# Substitutions in an antibody Fv against a mycobacterial DUF4352 protein

The site on this Mycobacterium DUF4352 domain-containing protein posed a mixed chemical problem. Its strands and loops placed hydrophobic side chains beside charges of both signs and exposed backbone, so a binder had to cover nonpolar surface while satisfying the polar groups nearby. None of these binders was made or assayed, and all structures and outcomes were computed.

Target sequence: MRRNTALAWILVALAASGCLGARHASAPSINDEVRVGELAFTVTSINLGVPATGHRTVQGVFHVVNLMVQNKGDRPRSVFCQDQTLRDPAGKRYTNVANIESPGDLVRIDPGAKVLVKCAFDVPSGTLPAAIELRDSPYSRGVTVRLLGGG

Starting Fv: VH: QVQLVQSGAEVKKPGASVKVSCKASGFFSATTRFHWVRQAPGQGLEWMGRILFLLGTTKYAPRLQDRVTMTRDTSTSTVYMELSSLRSEDTAVYYCARSESKSRRGYSTMAYWGQGTTVTVSS VL: DVVMTQSPLSLPVTLGQPASISCKSSQSLDDDDGNTELNWFQQRPGQSPRRLIYKVSNRSSGVPDRFSGSGSGTDFTLKISRVEAEDVGVYYCMQDVTYPITFGQGTRLEIK

The predicted pose of the binder on its target:
């Protein structure tokens, strides 16, 4: 019965009119679509601890965040992995990242189109990916999506 | 100052393999890519593939994907290209080139090139 | 694969005169954000290639302002406003919008 949590969550927030609302239950997570400006982002999956081929780096691993990005606007837009920020549970930020599927890192998305984007974050071995901050530009506030616990 | 220094010329027989190295200077980010481009005598430039230096993942030209392997050694700042089952048509100068993204509009494709490595395949 | 077609393939030019090289792609390279990855390289005799122009019209560091690039869609042009003796060599266009990365056949510029 609780399968359609979005509506029940809205009703829980209204029922909490004497309460403060369930802020964590409204936080987006993996497979939730979020809107950042005219782009819609969905984190579809994450590949943890992808080892670098060859060794000797003390950083050691990559977390590959898989994004579906749709342009909801009427003009071409772009997405850039280096605008995105991975965070661990302590809030430490990781921004050394590359797009592993395209020749360049800036990916064009025509109006209405969807593009699959793979952002590979260079992190110390054992880093837990708690959240990603998704941005449509380097100056955007962005939207935070949880990666742990909810998906 | 970025420099790319390649290994010396090679003479090989048909059916052999060759492994060319390219030592890079400077600092590397997750976006640092090394390309291999070859040029047969009197011919144009042919892209062979690229490797992401830190991650180690590759993309190869479809015509060569069954014979080419690109690797790197992060401790020596060196990338390698190995071409197997050599034919006389593989006689060429082999170049490495470096690309990276410094900002949203700062993608700098093949801004730095090695000096080239001549590979001669003859019986 | 995106095919890059240059013309002319051989370009004899009198010193001090302008030169123009055409590059046509088999698919549009347009990017409305101004990030069209059409690039130009120069290879002087006996030397490695050198990037001249990136993203259609941006000169690389150290490239003289007599070199300019233009174009959009499938049609791109490299111009040299006044050819100097040091400009002798082969010029290549290249796209890196999609894999495989592809070069044009080259245009050999010579002083006549």

Numbering is sequential along each chain and follows no antibody scheme. Binder residues are marked heavy or light, and unmarked residues belong to the target.

## Heavy T57V

Heavy T57, in CDR-H2, had no steady contact with the target. With valine there, the target was predicted to be held about as tightly. The new side chain only grazed I100, probably too little to matter, and the starting design remained the current lead.

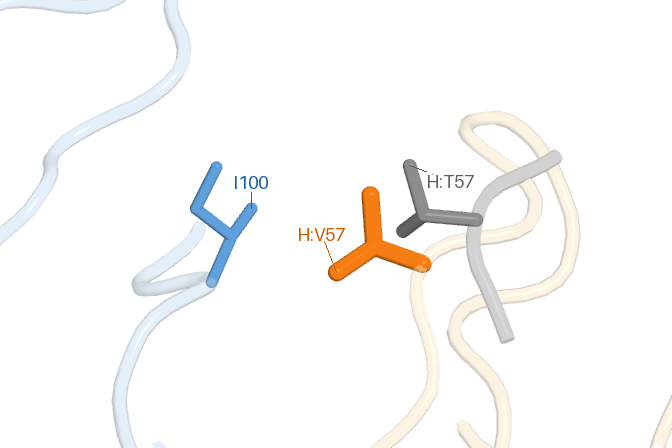
Heavy T57V near I100, with the old side chain gray, the new one orange and target residues blue. In every panel, a dashed line is a polar contact in that particular model; only those that persist from model to model count as bonds in the text.

## Heavy K59Y

Heavy K59, also in CDR-H2, formed a salt bridge with E101. The computed verdict on tyrosine was reduced binding, and it was not kept. The ring lay against P103, but the salt bridge disappeared and heavy Y107 lost its contacts with P103 and G104. The packing apparently did not repay those losses.

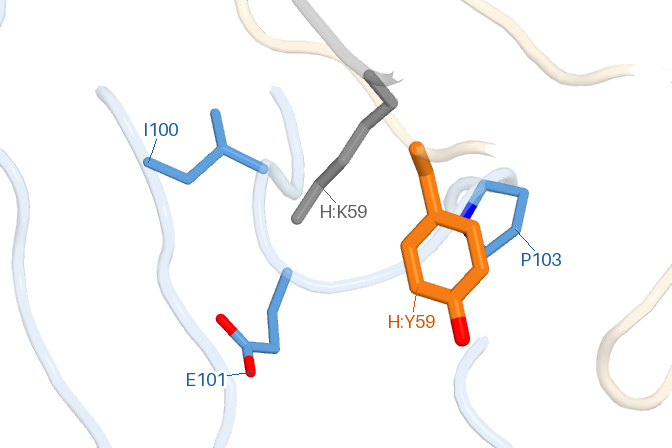
Heavy K59Y beside I100, E101 and P103.

## Heavy T31F + light D32W

Heavy T31 in CDR-H1 rested on Q82 and A98, and light D32 in CDR-L1 on P76. Upon both substitutions, the complex was predicted to form about as readily, so the current lead stood. The phenylalanine reached F62, N96, V97, A98 and A120, while the tryptophan spanned R75 to R77. Neighboring heavy A30 lost its hold on N96 and V97, which may have offset the added packing.

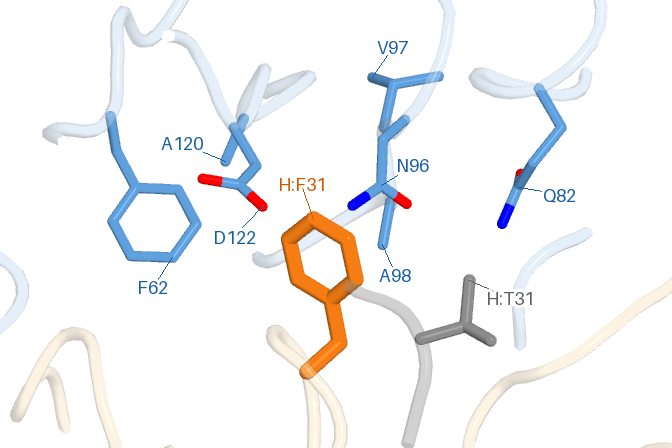
Heavy T31F among F62, Q82, N96, V97, A98 and A120.

## Heavy G56I + light Y99I

The backbone of heavy G56 in CDR-H2 hydrogen-bonded to T53, and light Y99 in CDR-L3 covered E101 to P103. This pair of substitutions undermined the modelled interaction and was dropped. Heavy I56 found no lasting partner, and light I99 touched only P103. Either the loss of glycine's backbone freedom or the reduced loop coverage could have been responsible.

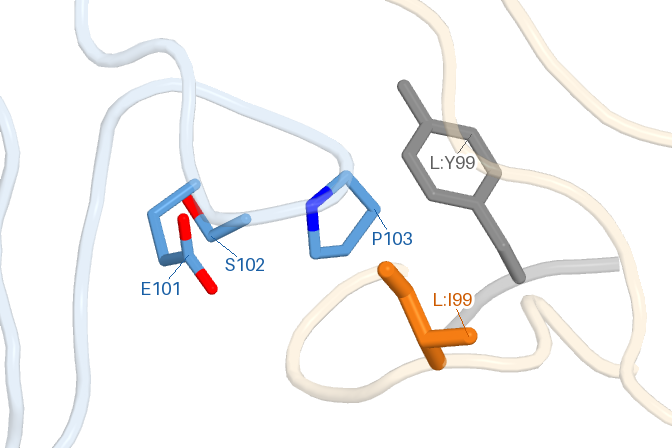
Light Y99I beside E101, S102 and P103.

## Heavy T57V + light D31N

This candidate again replaced the unengaged heavy T57, along with light D31, which lay against R108 from CDR-L1. The pair strengthened predicted binding and became the current lead. Light N31 kept the R108 contact and added a hydrogen bond to S78, while heavy V57 brushed I100. Since valine alone had been neutral, the amide probably supplied the gain, possibly with the valine's help.

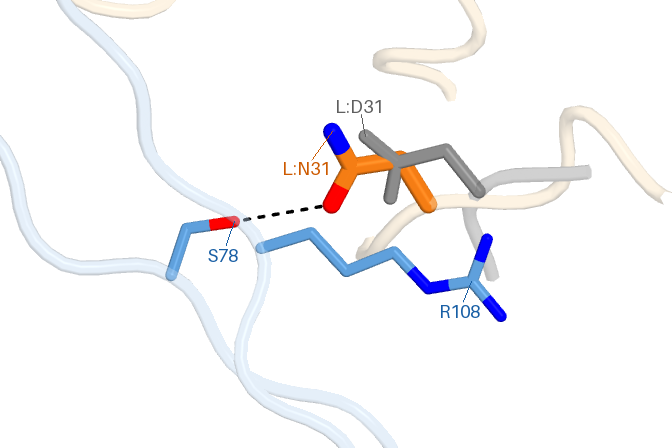
Light D31N with S78 and R108.

## Heavy A30S + heavy K59N + light Y99H

Heavy A30 in CDR-H1 touched N96 and V97, heavy K59 paired with E101, and light Y99 contacted S102 and P103. With all three replaced, computed binding was up, and this candidate became the current lead.

Heavy S30 hydrogen-bonded to N96 and the V97 backbone. Heavy N59, light H99 and heavy W47 gathered around P103, while heavy R50 moved its hydrogen bonding from the I100 backbone to that of S102 and P103. Smaller side chains may have let this target loop settle closer, though this candidate alone could not apportion the credit.

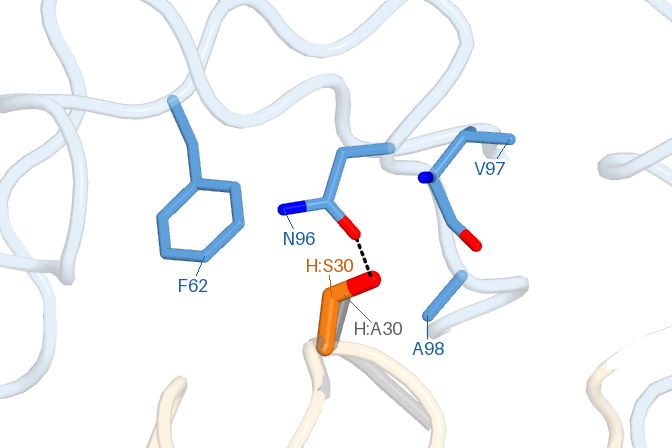
Heavy A30S near F62, N96, V97 and A98.

## Heavy T31S + light H99F

Heavy T31 sat against Q82 and A98, and light H99 against P103. Were serine and phenylalanine adopted, the target would be expected to be held more weakly, so neither was kept. Heavy S31 made only glancing contacts. Light F99 covered S102 and P103, but heavy W47 and heavy R50 let go of P103, suggesting a poorer fit around the proline.

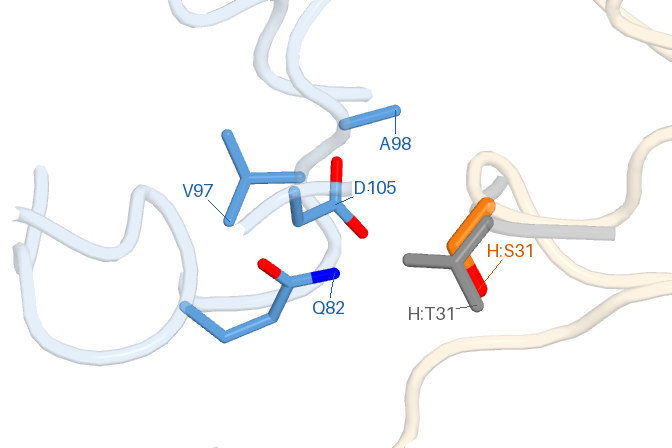
Heavy T31S with Q82, V97, A98 and D105.

## Heavy M110L + light H99F

Heavy M110 in CDR-H3 had no stable target contact, whereas light H99 touched P103. The predicted verdict was reduced binding, leaving the current lead in place. Heavy L110 remained unengaged, light F99 again met S102 and P103, and heavy W47 again lost P103. The repetition cast suspicion on phenylalanine without isolating it.

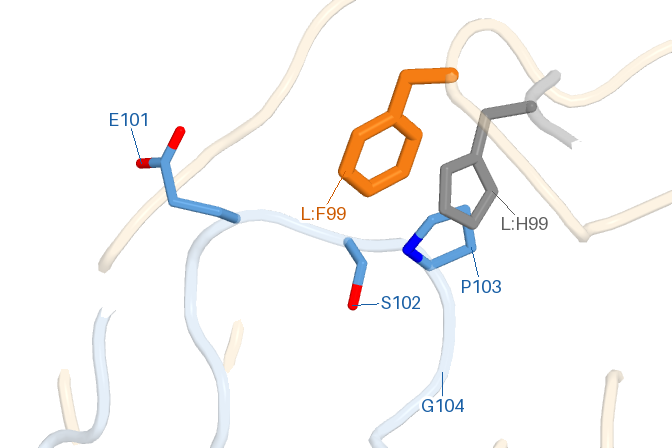
Light H99F along the target loop from E101 to G104.

## Heavy N59K

This substitution restored lysine where heavy N59 lay against P103. Upon reversion, the complex was predicted to form less readily, so asparagine stayed. The E101 salt bridge returned, but heavy W47 and heavy R50 lost contacts with P103. In this background, the fit around the proline seemed worth more than the charge pair. Tyrosine had also touched P103 without benefit, so asparagine's compactness probably mattered.

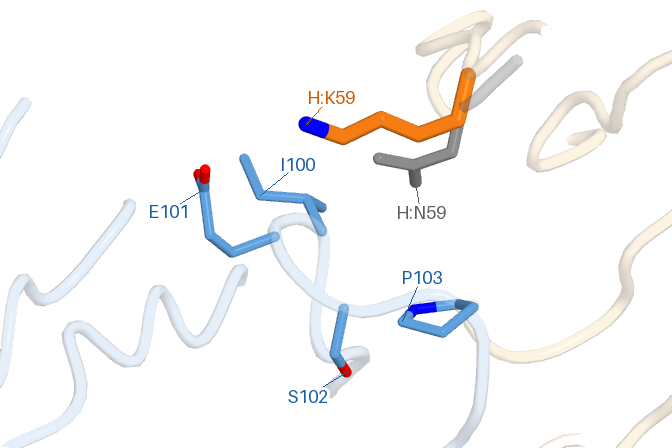
Heavy N59K beside I100, E101, S102 and P103.

## Light H99L

Leucine replaced the light H99 ring that rested on P103. Due to this single substitution, the modelled interaction was severely undermined, and histidine was retained. Leucine touched S102 and P103, yet heavy W47, heavy R50 and heavy N59 all stopped packing against the proline. The flat, polar histidine likely supported an arrangement that a branched hydrocarbon could not.

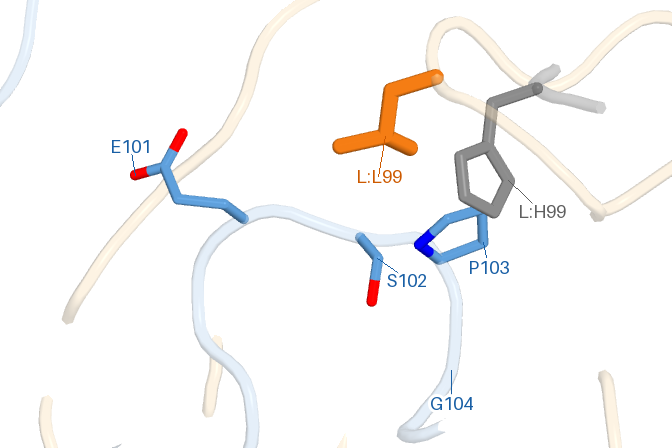
Light H99L with E101, S102, P103 and G104.

## Heavy V57L + heavy N59Y + heavy R104I

Heavy V57 contacted I100, and heavy N59 contacted P103. Heavy R104 in CDR-H3 formed a salt bridge with D83, hydrogen-bonded to S78 and the D136 backbone, and lay across F80 and L106. Together the substitutions greatly weakened predicted binding and were set aside. The Fv could not be placed reliably, so its new contacts were unknown. Losing the arginine's polar network was a plausible cause, inseparable from the other two changes.

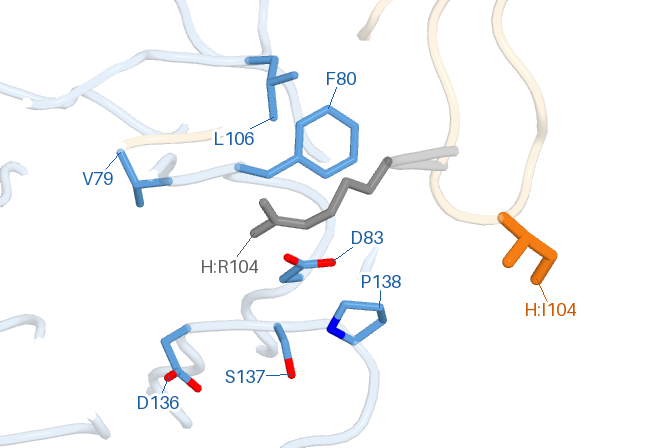
Heavy R104I laid onto the earlier design's pose, near F80, D83, L106, D136 and P138.

## Heavy T31N + light D32A

Heavy T31 touched Q82 and A98, while light D32 now lay against R77 and hydrogen-bonded to the side chain and backbone of S78. With both replaced, computed binding was far down against the current lead, which stood. Heavy N31 gained hydrogen bonds to Q82 and the V97 backbone, but light A32 kept only R77. The lost S78 bonds may have contributed, as may the departure of heavy W47 and heavy R50 from P103.

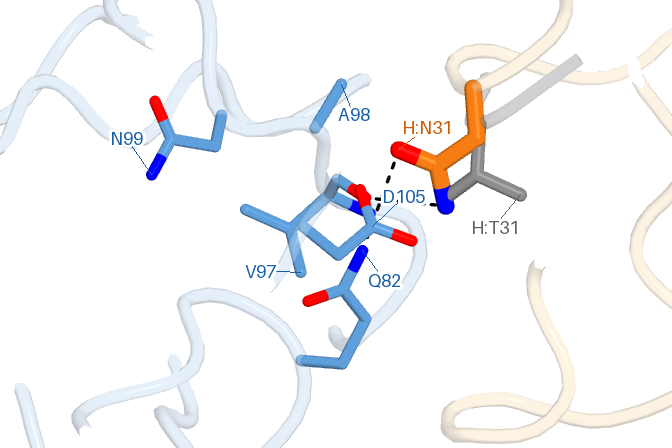
Heavy T31N among Q82, V97, A98, N99 and D105.

## Heavy S30Y + heavy R33L

In CDR-H1, heavy S30 bonded to N96 and V97, while heavy R33 paired with D105 and hydrogen-bonded to the backbone of N99 and P103. Were this pair adopted, the target would be held far more weakly by prediction, so it was rejected. No dependable bound arrangement emerged. Leucine could not supply arginine's charge or hydrogen bonds, though crowding by tyrosine was also possible.

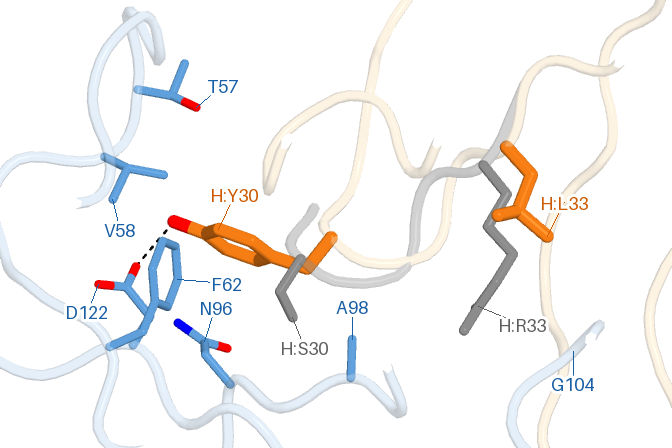
Heavy S30Y + heavy R33L, with target residues including F62, N96, A98 and G104.

## Heavy S103M

Heavy S103 in CDR-H3 only skimmed F80. The modelled verdict on methionine was reduced binding, and serine stayed. The longer side chain found no steady partner, while contacts shifted in CDR-L1, where light N31 lost R108 and light D32 lost its S78 hydrogen bonds. The local contacts did not explain the result.

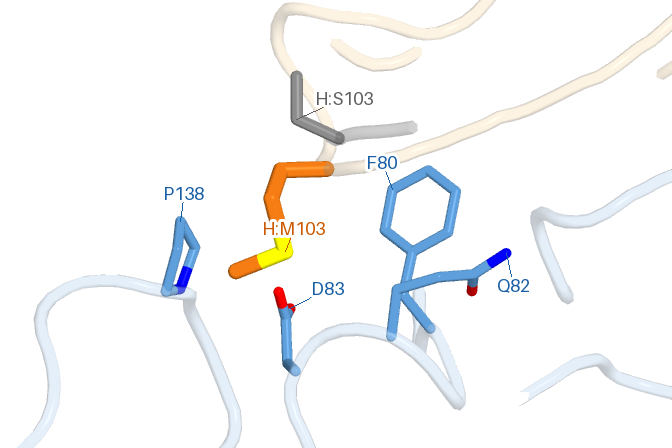
Heavy S103M near F80, Q82, D83 and P138.

## Heavy S30I

Heavy S30 hydrogen-bonded to N96 and the V97 backbone. Upon substitution with isoleucine, the complex was predicted to form more readily, making this candidate the current lead. Isoleucine gave up those bonds and nestled against F62, N96, V97 and A98. Burying this largely nonpolar patch probably outweighed both the polar bonds and the P103 contacts lost by heavy W47 and heavy R50.

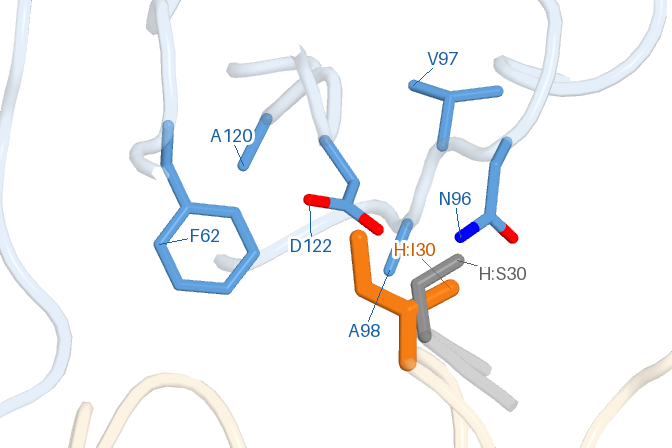
Heavy S30I with F62, N96, V97, A98, A120 and D122.

## Heavy R33I + heavy S103D

Heavy R33 engaged N99, P103, G104 and D105, while heavy S103 lightly touched F80. Due to these substitutions, the predicted interaction was badly undermined, and neither was carried forward. The complex was too uncertain to assign contacts. Removing a positive charge and adding a negative one probably suited the region around D83 and D105 poorly, although neither change was examined alone.

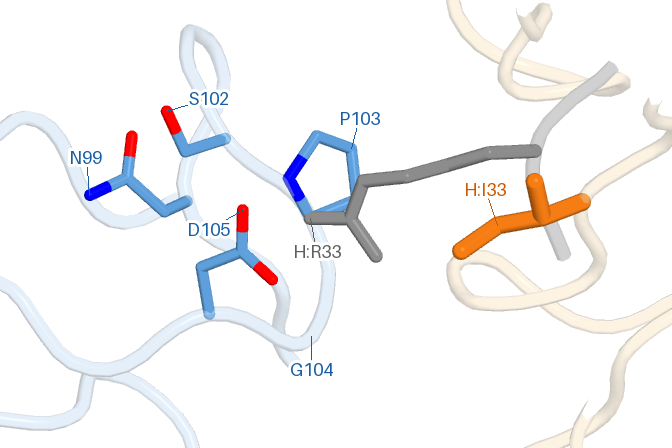
Heavy R33I near N99, S102, P103, G104 and D105.

## The resulting design

The best design overall carried heavy A30I + heavy T57V + heavy K59N + light D31N + light Y99H. Its predicted binding ranked far above that of the start, and its interface was modelled with confidence.

Final Fv: VH: QVQLVQSGAEVKKPGASVKVSCKASGFFSITTRFHWVRQAPGQGLEWMGRILFLLGVTNYAPRLQDRVTMTRDTSTSTVYMELSSLRSEDTAVYYCARSESKSRRGYSTMAYWGQGTTVTVSS VL: DVVMTQSPLSLPVTLGQPASISCKSSQSLDNDDGNTELNWFQQRPGQSPRRLIYKVSNRSSGVPDRFSGSGSGTDFTLKISRVEAEDVGVYYCMQDVTHPITFGQGTRLEIK

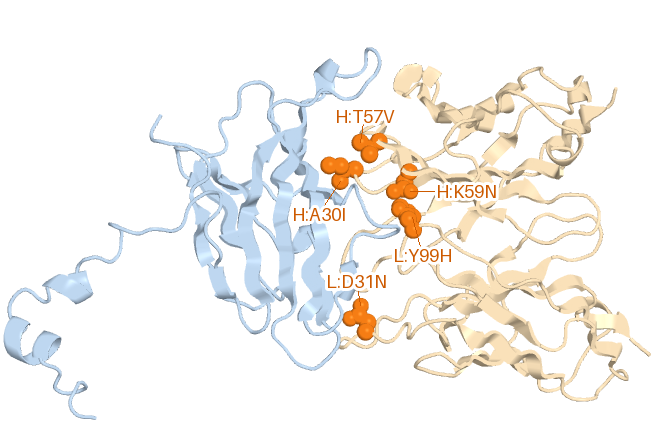
The whole final complex, with the target pale blue, the binder pale orange and side chains that differ from the start as orange spheres.

## What the predictions favored

The predictions favored a branched hydrophobic side chain at heavy 30, against F62 and N96 to A98, and compact polar residues around P103: asparagine at heavy 59 and histidine at light 99. A neutral amide suited light 31 beside R108, at least alongside heavy V57, which joined heavy L52 on I100.

Arginines appeared to carry the polar interface, with heavy R33 on D105, heavy R104 on D83 and heavy R50 on the loop backbone. Every candidate that replaced heavy R33 or heavy R104 ranked far lower, although each also carried other substitutions.

The predictions argued against leucine at light 99, lysine or tyrosine at heavy 59, and methionine at heavy 103. Less directly, they discouraged phenylalanine at light 99 and gave no reason to replace heavy T31, heavy G56 or light D32. Extra bulk or a salt bridge did not ensure better predicted binding when neighboring residues lost their contacts.